# Side chains at the interface of a RelE minibinder

The target is the addiction module toxin RelE from Atopobiaceae: MAYDVTYTEPAELDKERIVAYLVLEKQSRQAAERFLADVDHVVENLANMPKTYSAVTDGRAAEAGYRKAGFSSYVALYRVLDKTVEIDRIFHAKQDYARLL

The starting design is an 82-residue minibinder: MSRLRREAFERALRRARGIAPPETARVYVELAFEEAERARTLDEFLRALRRRARERGIPQRLFYFMLVPFLRALRELARRER

Folding the sequences together gives this model.
């Protein structure tokens, strides 16, 4: 049984900004397409195994039930809700995501 | 429409038709060029395009994959109009 995977508006904009950066600044179609394919793979994993990635272990994010899925140099921050996975943010792995919440 | 802009539109449309059904590709590329003319910032463009694409029933996955060839076409146009 698969979960529905949804994005918040901030997560959608995060994803769009990363695509735009890869296309416009890095001028790499291949990197942009790889990023999108990697996100699709993470989404498929989340739909099938929503708890396969690590839970956040500290602070308000942990208390809110956030988990993080790392892929390449990116992290998807998400929560598992009733039959739904909600992706709240997608950002570069070196960013301080605690400040972004 | 200038020759450069028409060429960019046709290039973006051709690429999008490799991703989505013809009518969906045309609607998307038309919306994207319209919003690119209006927007003053990247964020304004992205928010408006996403909203209008969703209103037209364009699936989220197709939206993201079509965004790549459109942005490439837009960058190419900007370089040539300089």
């Amino acid at each position: 049984m698969a979960y529905d995977v949804t994005y918040t508006e901030p997560a959608e904009l995060d994803k769009e900004r990363i695509v735009a950066y890869l296309v416009l600044e890095k001028q790499s179609r291949q990197a942009a397409e790889r990023f999108l394919a990697d996100v699709d793979h993470v989404v498929e994993n989340l739909a099938n195994m929503p708890k396969t990635y690590s839970a956040v272990t500290d602070g308000r994010a942990a208390e809110a039930g956030y988990r993080k899925a790392g892929f390449s140099s990116y992290v998807a921050l998400y929560r598992v809700l009733d039959k739904t996975v909600e992706i709240d943010r997608i950002f570069h792995a070196k960013q301080d995501y605690a400040r972004l919440l | 429409m200038s020759r450069l802009r028409r060429e960019a539109f046709e290039r973006a449309l051709r690429r999008a038709r490799g991703i989505a059904p013809p009518e969906t590709a045309r609607v998307y590329v038309e919306l994207a060029f319209e919003e690119a003319e209006r927007a003053r910032t990247l964020d304004e463009f992205l928010r408006a395009l996403r909203r209008r694409a969703r209103e037209r029933g364009i699936p989220q996955r197709l939206f993201y994959f079509m965004l790549v060839p459109f942005l490439r076409a837009l960058r190419e146009l900007a370089r040539r109009e300089r």

The site on RelE is mostly helical. It combines charged residues, including Glu12, Lys15, Glu16, Arg17 and Asp40, with nonpolar ones such as Leu13, Val19, Ala20, Val23, Leu24 and Leu36. The binder faces it with its third and fourth helices. All structures and binding effects here are model predictions, not experimental findings.

## Trial 1

Q: What does Phe65 to Tyr do in the binder's fourth helix?

A: Computed binding goes up, and the variant becomes the running best. Tyrosine keeps the contact with target Leu36 and adds hydrogen bonds to target Asp40 and the Ala37 backbone. A polar tip probably suits this spot better than a bare ring.

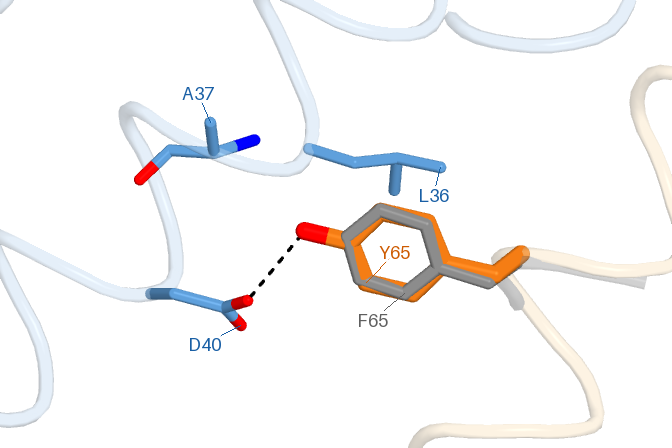
Phe65 (gray, old) to Tyr (orange, new), with target Leu36, Ala37 and Asp40 in blue. Dashes in these pictures mark polar contacts in a single prediction; the description keeps to bonds found in a majority of the models.

## Trial 2

Q: What follows from Leu46 to Pro in the third helix with Leu67 to Ile in the fourth?

A: The pair is predicted to weaken binding greatly. Leu46 lies against target Leu13, Glu16 and Arg17, and Leu67 against target Glu16 and Val19, but the variant cannot be placed reliably. Proline may disrupt the helix, though neither substitution is tested alone.

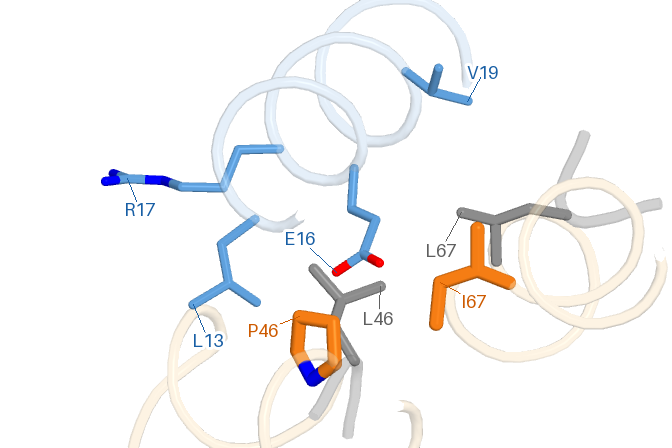
Leu46 to Pro and Leu67 to Ile, with target Leu13, Glu16, Arg17 and Val19.

## Trial 3

Q: How does Tyr64 to Glu fare in the fourth helix?

A: Computed binding rises sharply, and Glu64 joins the running best. Tyrosine rests on target Lys15, Glu16 and Leu36, whereas glutamate keeps only Lys15 and forms a salt bridge with it. This charge pairing may explain the gain, along with a new hydrogen bond from binder Gln60 to target Glu16.

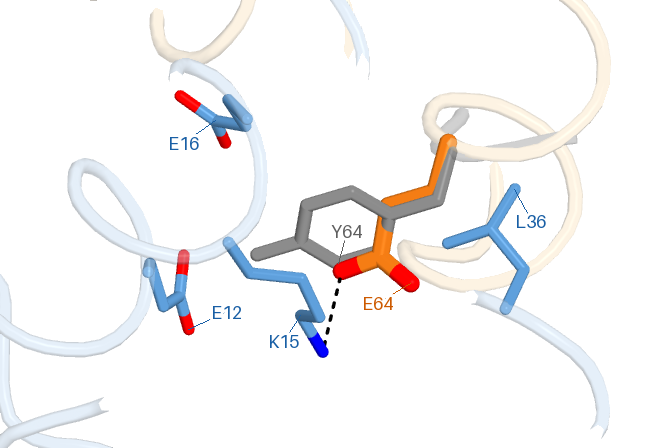
Tyr64 to Glu, with target Glu12, Lys15, Glu16 and Leu36.

## Trial 4

Q: What about Glu64 to Phe at the same position?

A: Computed binding falls steeply, so Glu64 stays. The ring touches target Lys15, Glu16 and Leu36, as tyrosine does, and the lost salt bridge is a likely cost. Binder Gln60 gains contact with target Tyr7, but hydrogen bonds from Gln60 to target Glu16 and from binder Arg75 to the target Val23 backbone disappear.

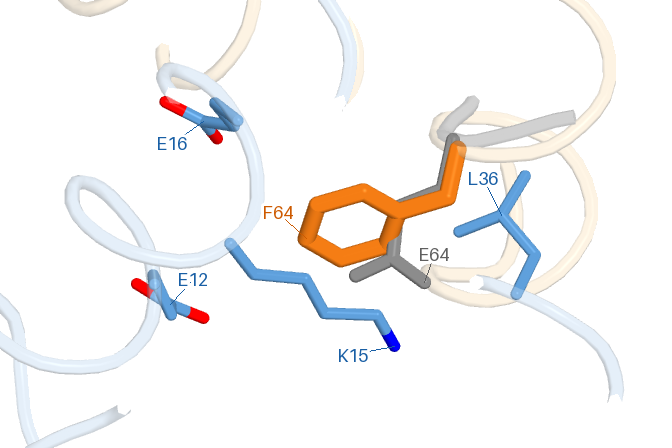
Glu64 to Phe, with target Glu12, Lys15, Glu16 and Leu36.

## Trial 5

Q: What is the effect of Arg79 to Gln, near the binder's C-terminus?

A: Predicted binding is about the same, and the running best stands. Arginine hydrogen bonds to target Gln27, which glutamine only grazes, so that bond seems to contribute little.

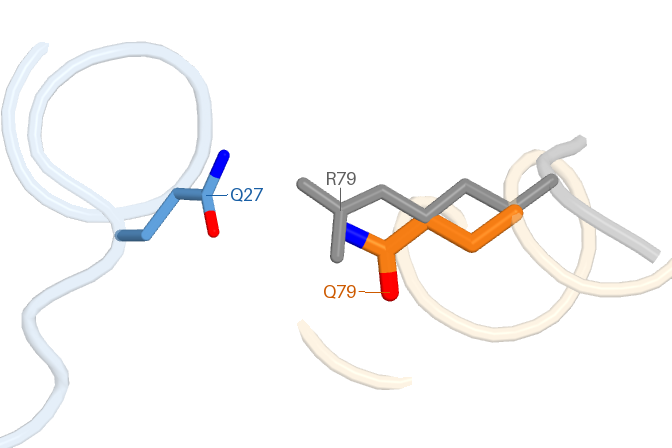
Arg79 to Gln, with target Gln27.

## Trial 6

Q: How do Leu42 to Ile and Arg47 to Ser act together in the third helix?

A: They are predicted to weaken binding and are not kept. Either residue at 42 contacts target Ala20. Serine gives up Arg47's salt bridge to target Glu9 and most of its contact with target Leu13, while removing a positive charge near target Arg17. The losses may outweigh that relief, but isoleucine could also be responsible.

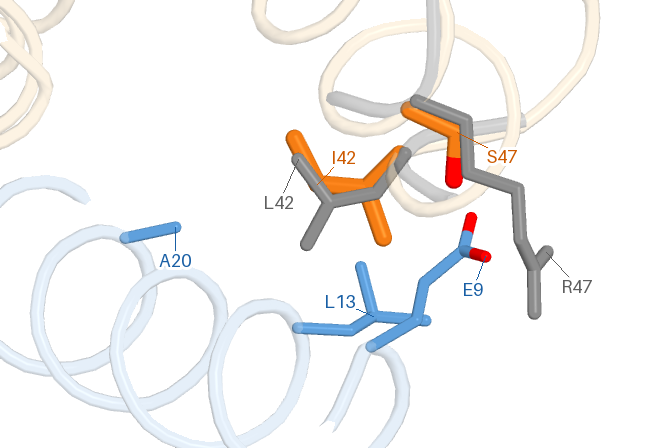
Leu42 to Ile and Arg47 to Ser, with target Glu9, Leu13 and Ala20.

## Trial 7

Q: What happens with Tyr65 to Arg?

A: Computed binding holds roughly level, and Tyr65 remains. Arginine still leans on target Leu36 but lacks tyrosine's hydrogen bonds, and binder Val68 loses contact with target Ala32. Those bonds therefore seem dispensable here. Both side chains offer a nonpolar stretch with a polar end, which may matter more.

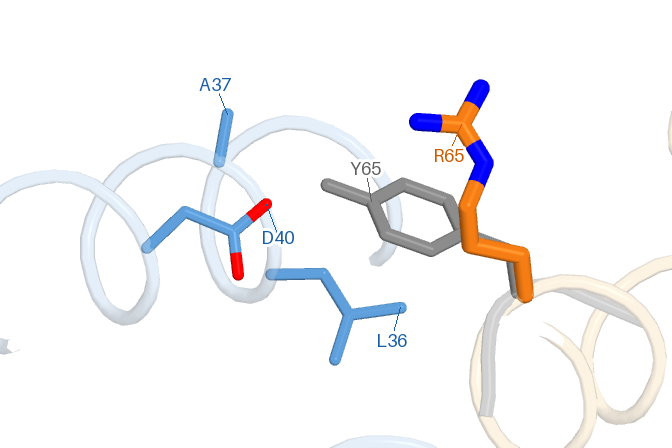
Tyr65 to Arg, with target Leu36, Ala37 and Asp40.

## Trial 8

Q: What does Thr24 to Ile do in the binder's second helix?

A: It leaves predicted binding essentially unchanged and is not carried forward. Neither side chain makes lasting contact with the target.

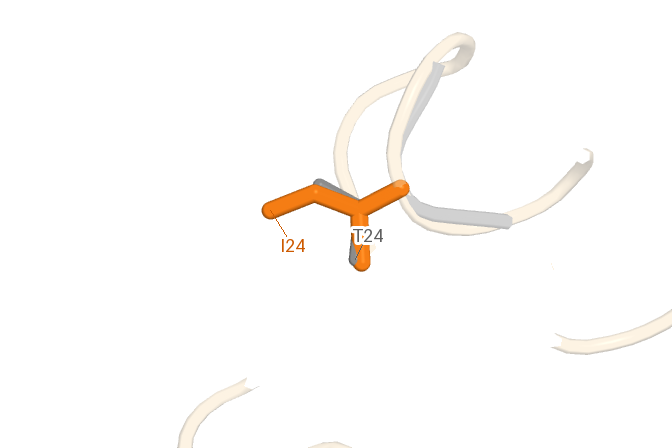
Binder Thr24 to Ile, with no target residue close enough to draw.

## Trial 9

Q: What comes of combining Phe63 to Arg with Glu64 to Phe in the fourth helix?

A: The pair is predicted to strengthen binding, and both enter the running best. Position 63 trades a ring against target Glu16 for a salt bridge to target Glu12. Phe64 cannot pair with the charge of target Lys15, but spreads across target Tyr7, Glu12, Lys15 and Glu16. Elsewhere in the binder, Gln60 and Tyr65 gain packing, while Arg47 loses its salt bridge and Gln60 its bond to target Glu16.

This variant differs from that of trial 4 only by Arg63, so arginine accounts for the turnaround when Phe64 is present. Its positive charge probably suits this acidic patch.

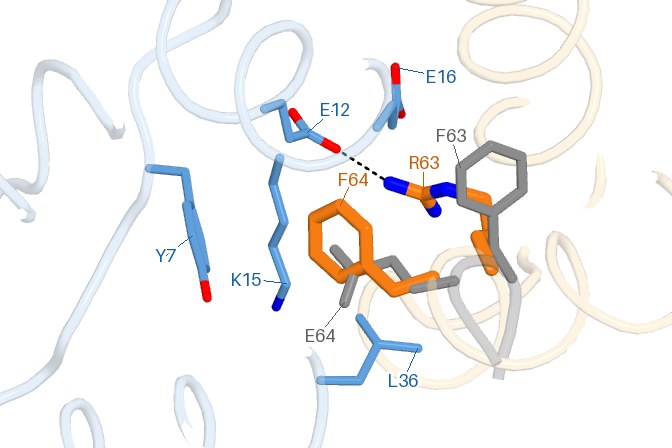
Phe63 to Arg and Glu64 to Phe, with target Tyr7, Glu12, Lys15, Glu16 and Leu36.

## Trial 10

Q: How does Leu71 to Phe fare, further along the fourth helix?

A: Computed binding hardly moves, and Leu71 stays. Both residues cover target Ala20, Val23 and Leu24, while binder Leu67 loses contact with target Val19 in the variant. The patch appears to accept a ring without rewarding it.

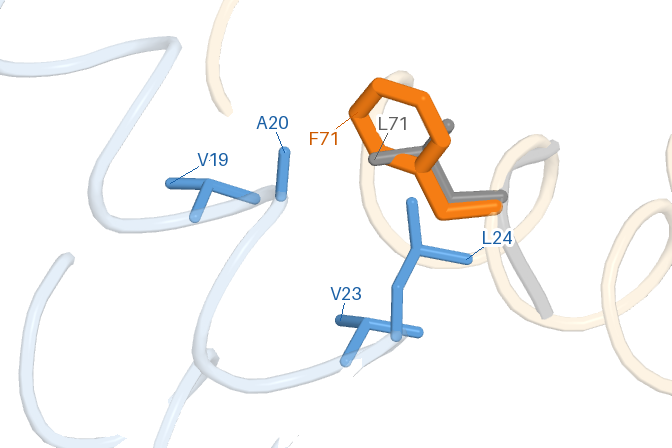
Leu71 to Phe, with target Val19, Ala20, Val23 and Leu24.

## Trial 11

Q: And Arg75 to Val, one helical turn later?

A: Little change in binding is predicted, so the running best keeps Arg75. Valine retains the contacts with target Leu24 and Gln27 but not the hydrogen bond to the target Val23 backbone, suggesting that this bond is optional.

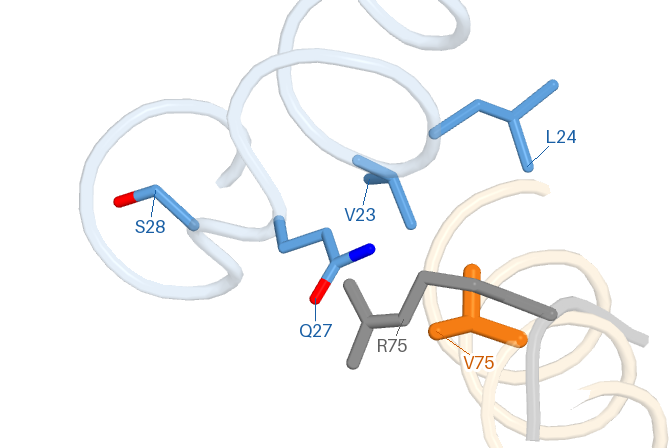
Arg75 to Val, with target Val23, Leu24, Gln27 and Ser28.

## Trial 12

Q: What does Val68 to Leu do in the fourth helix?

A: Computed binding goes down sharply, and the substitution is dropped. Valine only brushes the target, whereas leucine presses on target Ala32, Glu33 and Leu36. Binder Arg47 and Arg50 gain packing, but binder Leu46 loses target Leu13 and Arg50 loses its salt bridge to target Glu16. The extra bulk may shift how the whole binder sits.

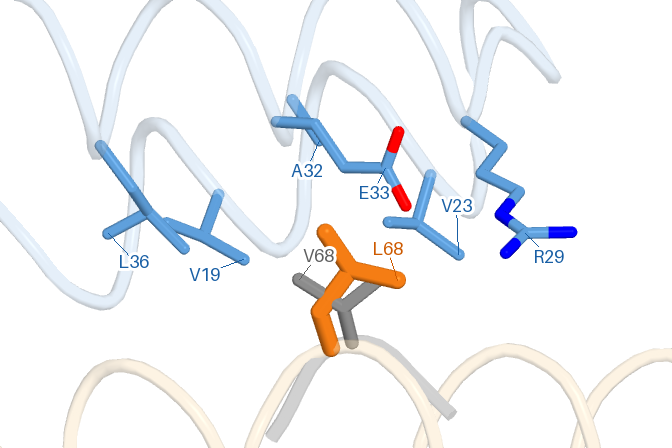
Val68 to Leu, with target Val19, Val23, Arg29, Ala32, Glu33 and Leu36.

## Trial 13

Q: What is the effect of Leu67 to Glu?

A: A large loss of binding is predicted, so Leu67 stays. Leucine fits against target Glu16 and Val19, while the variant has no dependable bound arrangement. A negative charge is probably costly between an acidic residue and a nonpolar one.

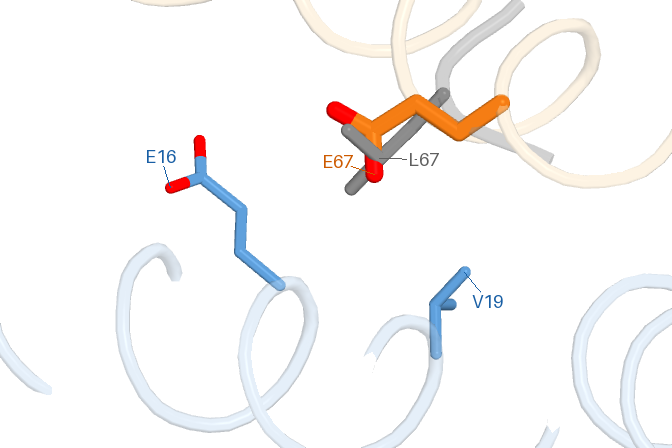
Leu67 to Glu, with target Glu16 and Val19.

## Trial 14

Q: How do Gln60 to Trp and Leu71 to Ser fare together in the fourth helix?

A: Computed binding drops far below the running best, and neither is kept. Gln60 touches target Tyr7 and hydrogen bonds to target Glu12, and Leu71 covers the nonpolar patch around target Val23. The variant's placement is uncertain. Added bulk at 60, lost nonpolar surface at 71, or both could be the cause.

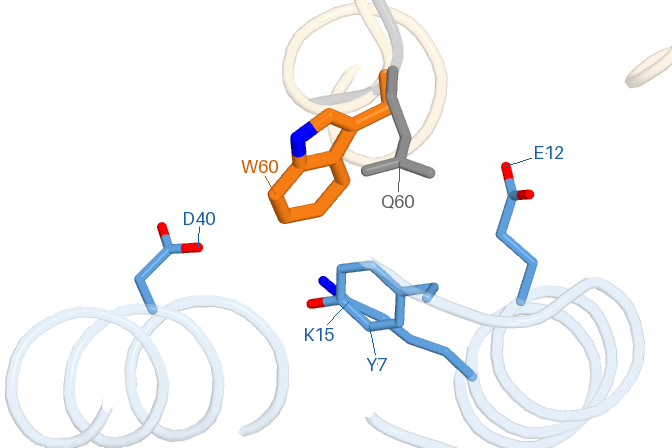
Gln60 to Trp, with the variant laid onto the earlier design's pose beside target Tyr7, Glu12, Lys15 and Asp40.

## Trial 15

Q: What happens when Tyr65 to Ile accompanies Leu71 to Trp?

A: Together they are predicted to weaken binding severely, leaving the running best as it is. Tyr65 packs against and hydrogen bonds to target Leu36 and Asp40, and Leu71 meets target Ala20, Val23 and Leu24. No trustworthy complex emerges for the variant. Isoleucine lacks a polar tip and tryptophan may be too large, but their effects cannot be separated.

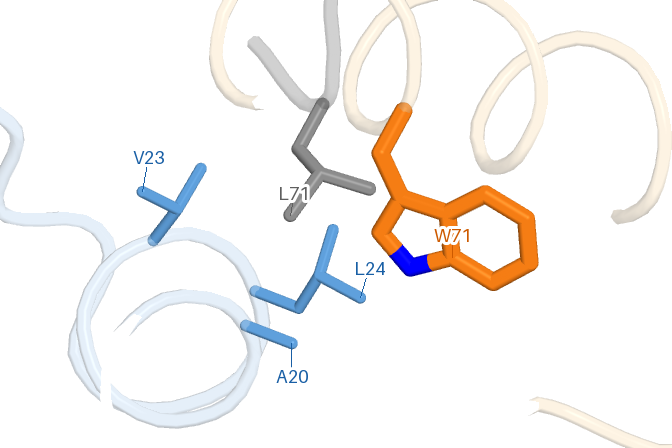
Leu71 to Trp, with target Ala20, Val23 and Leu24.

## Trial 16

Q: What results from Leu46 to Asn with Gln60 to Met?

A: Computed binding goes down a long way, and the pair is set aside. Asn46 keeps target Glu16 but loses Leu13 and Arg17. Met60 touches target Tyr7 and Glu12 without glutamine's hydrogen bond. Binder Arg50 also loses its salt bridge to target Glu16, and binder Phe64 its contact with target Tyr7. Either substitution could drive the decline.

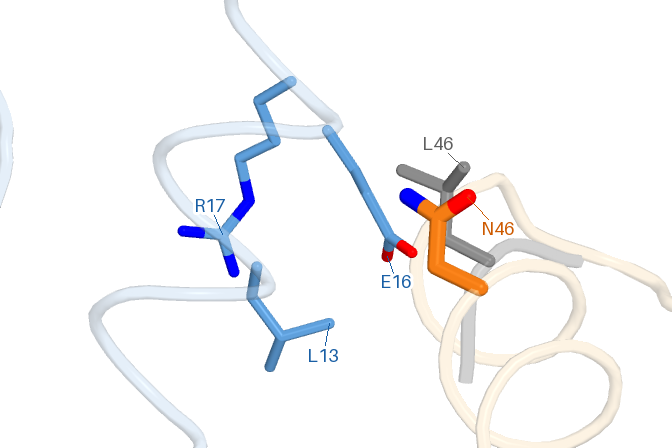
Leu46 to Asn, with target Leu13, Glu16 and Arg17.

## The overall best design

The design from trial 9 is predicted to bind far better than the start, from which it differs by Phe63 to Arg, Tyr64 to Phe and Phe65 to Tyr. Its interface is modelled with confidence, and its sequence is: MSRLRREAFERALRRARGIAPPETARVYVELAFEEAERARTLDEFLRALRRRARERGIPQRLRFYMLVPFLRALRELARRER

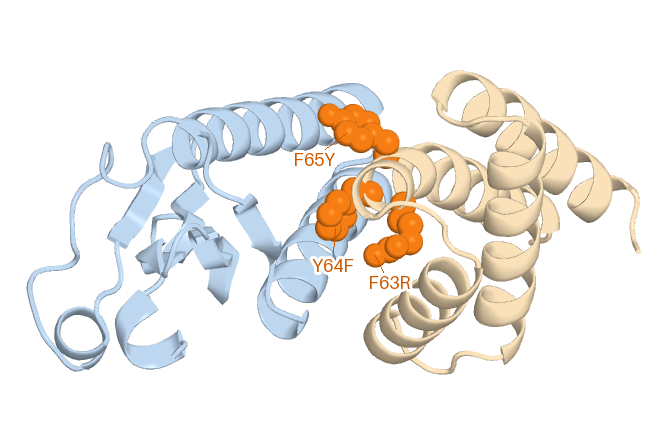
The final complex, with the target pale blue, the binder pale orange and side chains that differ from the start as orange spheres.

## What this target wants

The predictions favor a nonpolar core, with binder Leu46 on target Leu13, Leu67 on target Val19, and leucine or phenylalanine at 71 over target Ala20, Val23 and Leu24. Around it they favor complementary charge: Glu64 against target Lys15 or, better, Arg63 against target Glu12 with Phe64 alongside. Position 65 does well with tyrosine or arginine on target Leu36. Binder Asp43, Arg50 and Arg61 also form salt bridges, though no trial varies them, while positions 24, 75 and 79 tolerate the substitutions tried.

The predictions disfavor a negative charge at 67, leucine in place of the smaller Val68, and a ring at 64 while Phe63 remains. Pairs that replace Leu46 or Gln60, put serine or tryptophan at 71, or change Leu42 and Arg47 together also lower computed binding, although the share of each substitution is unknown.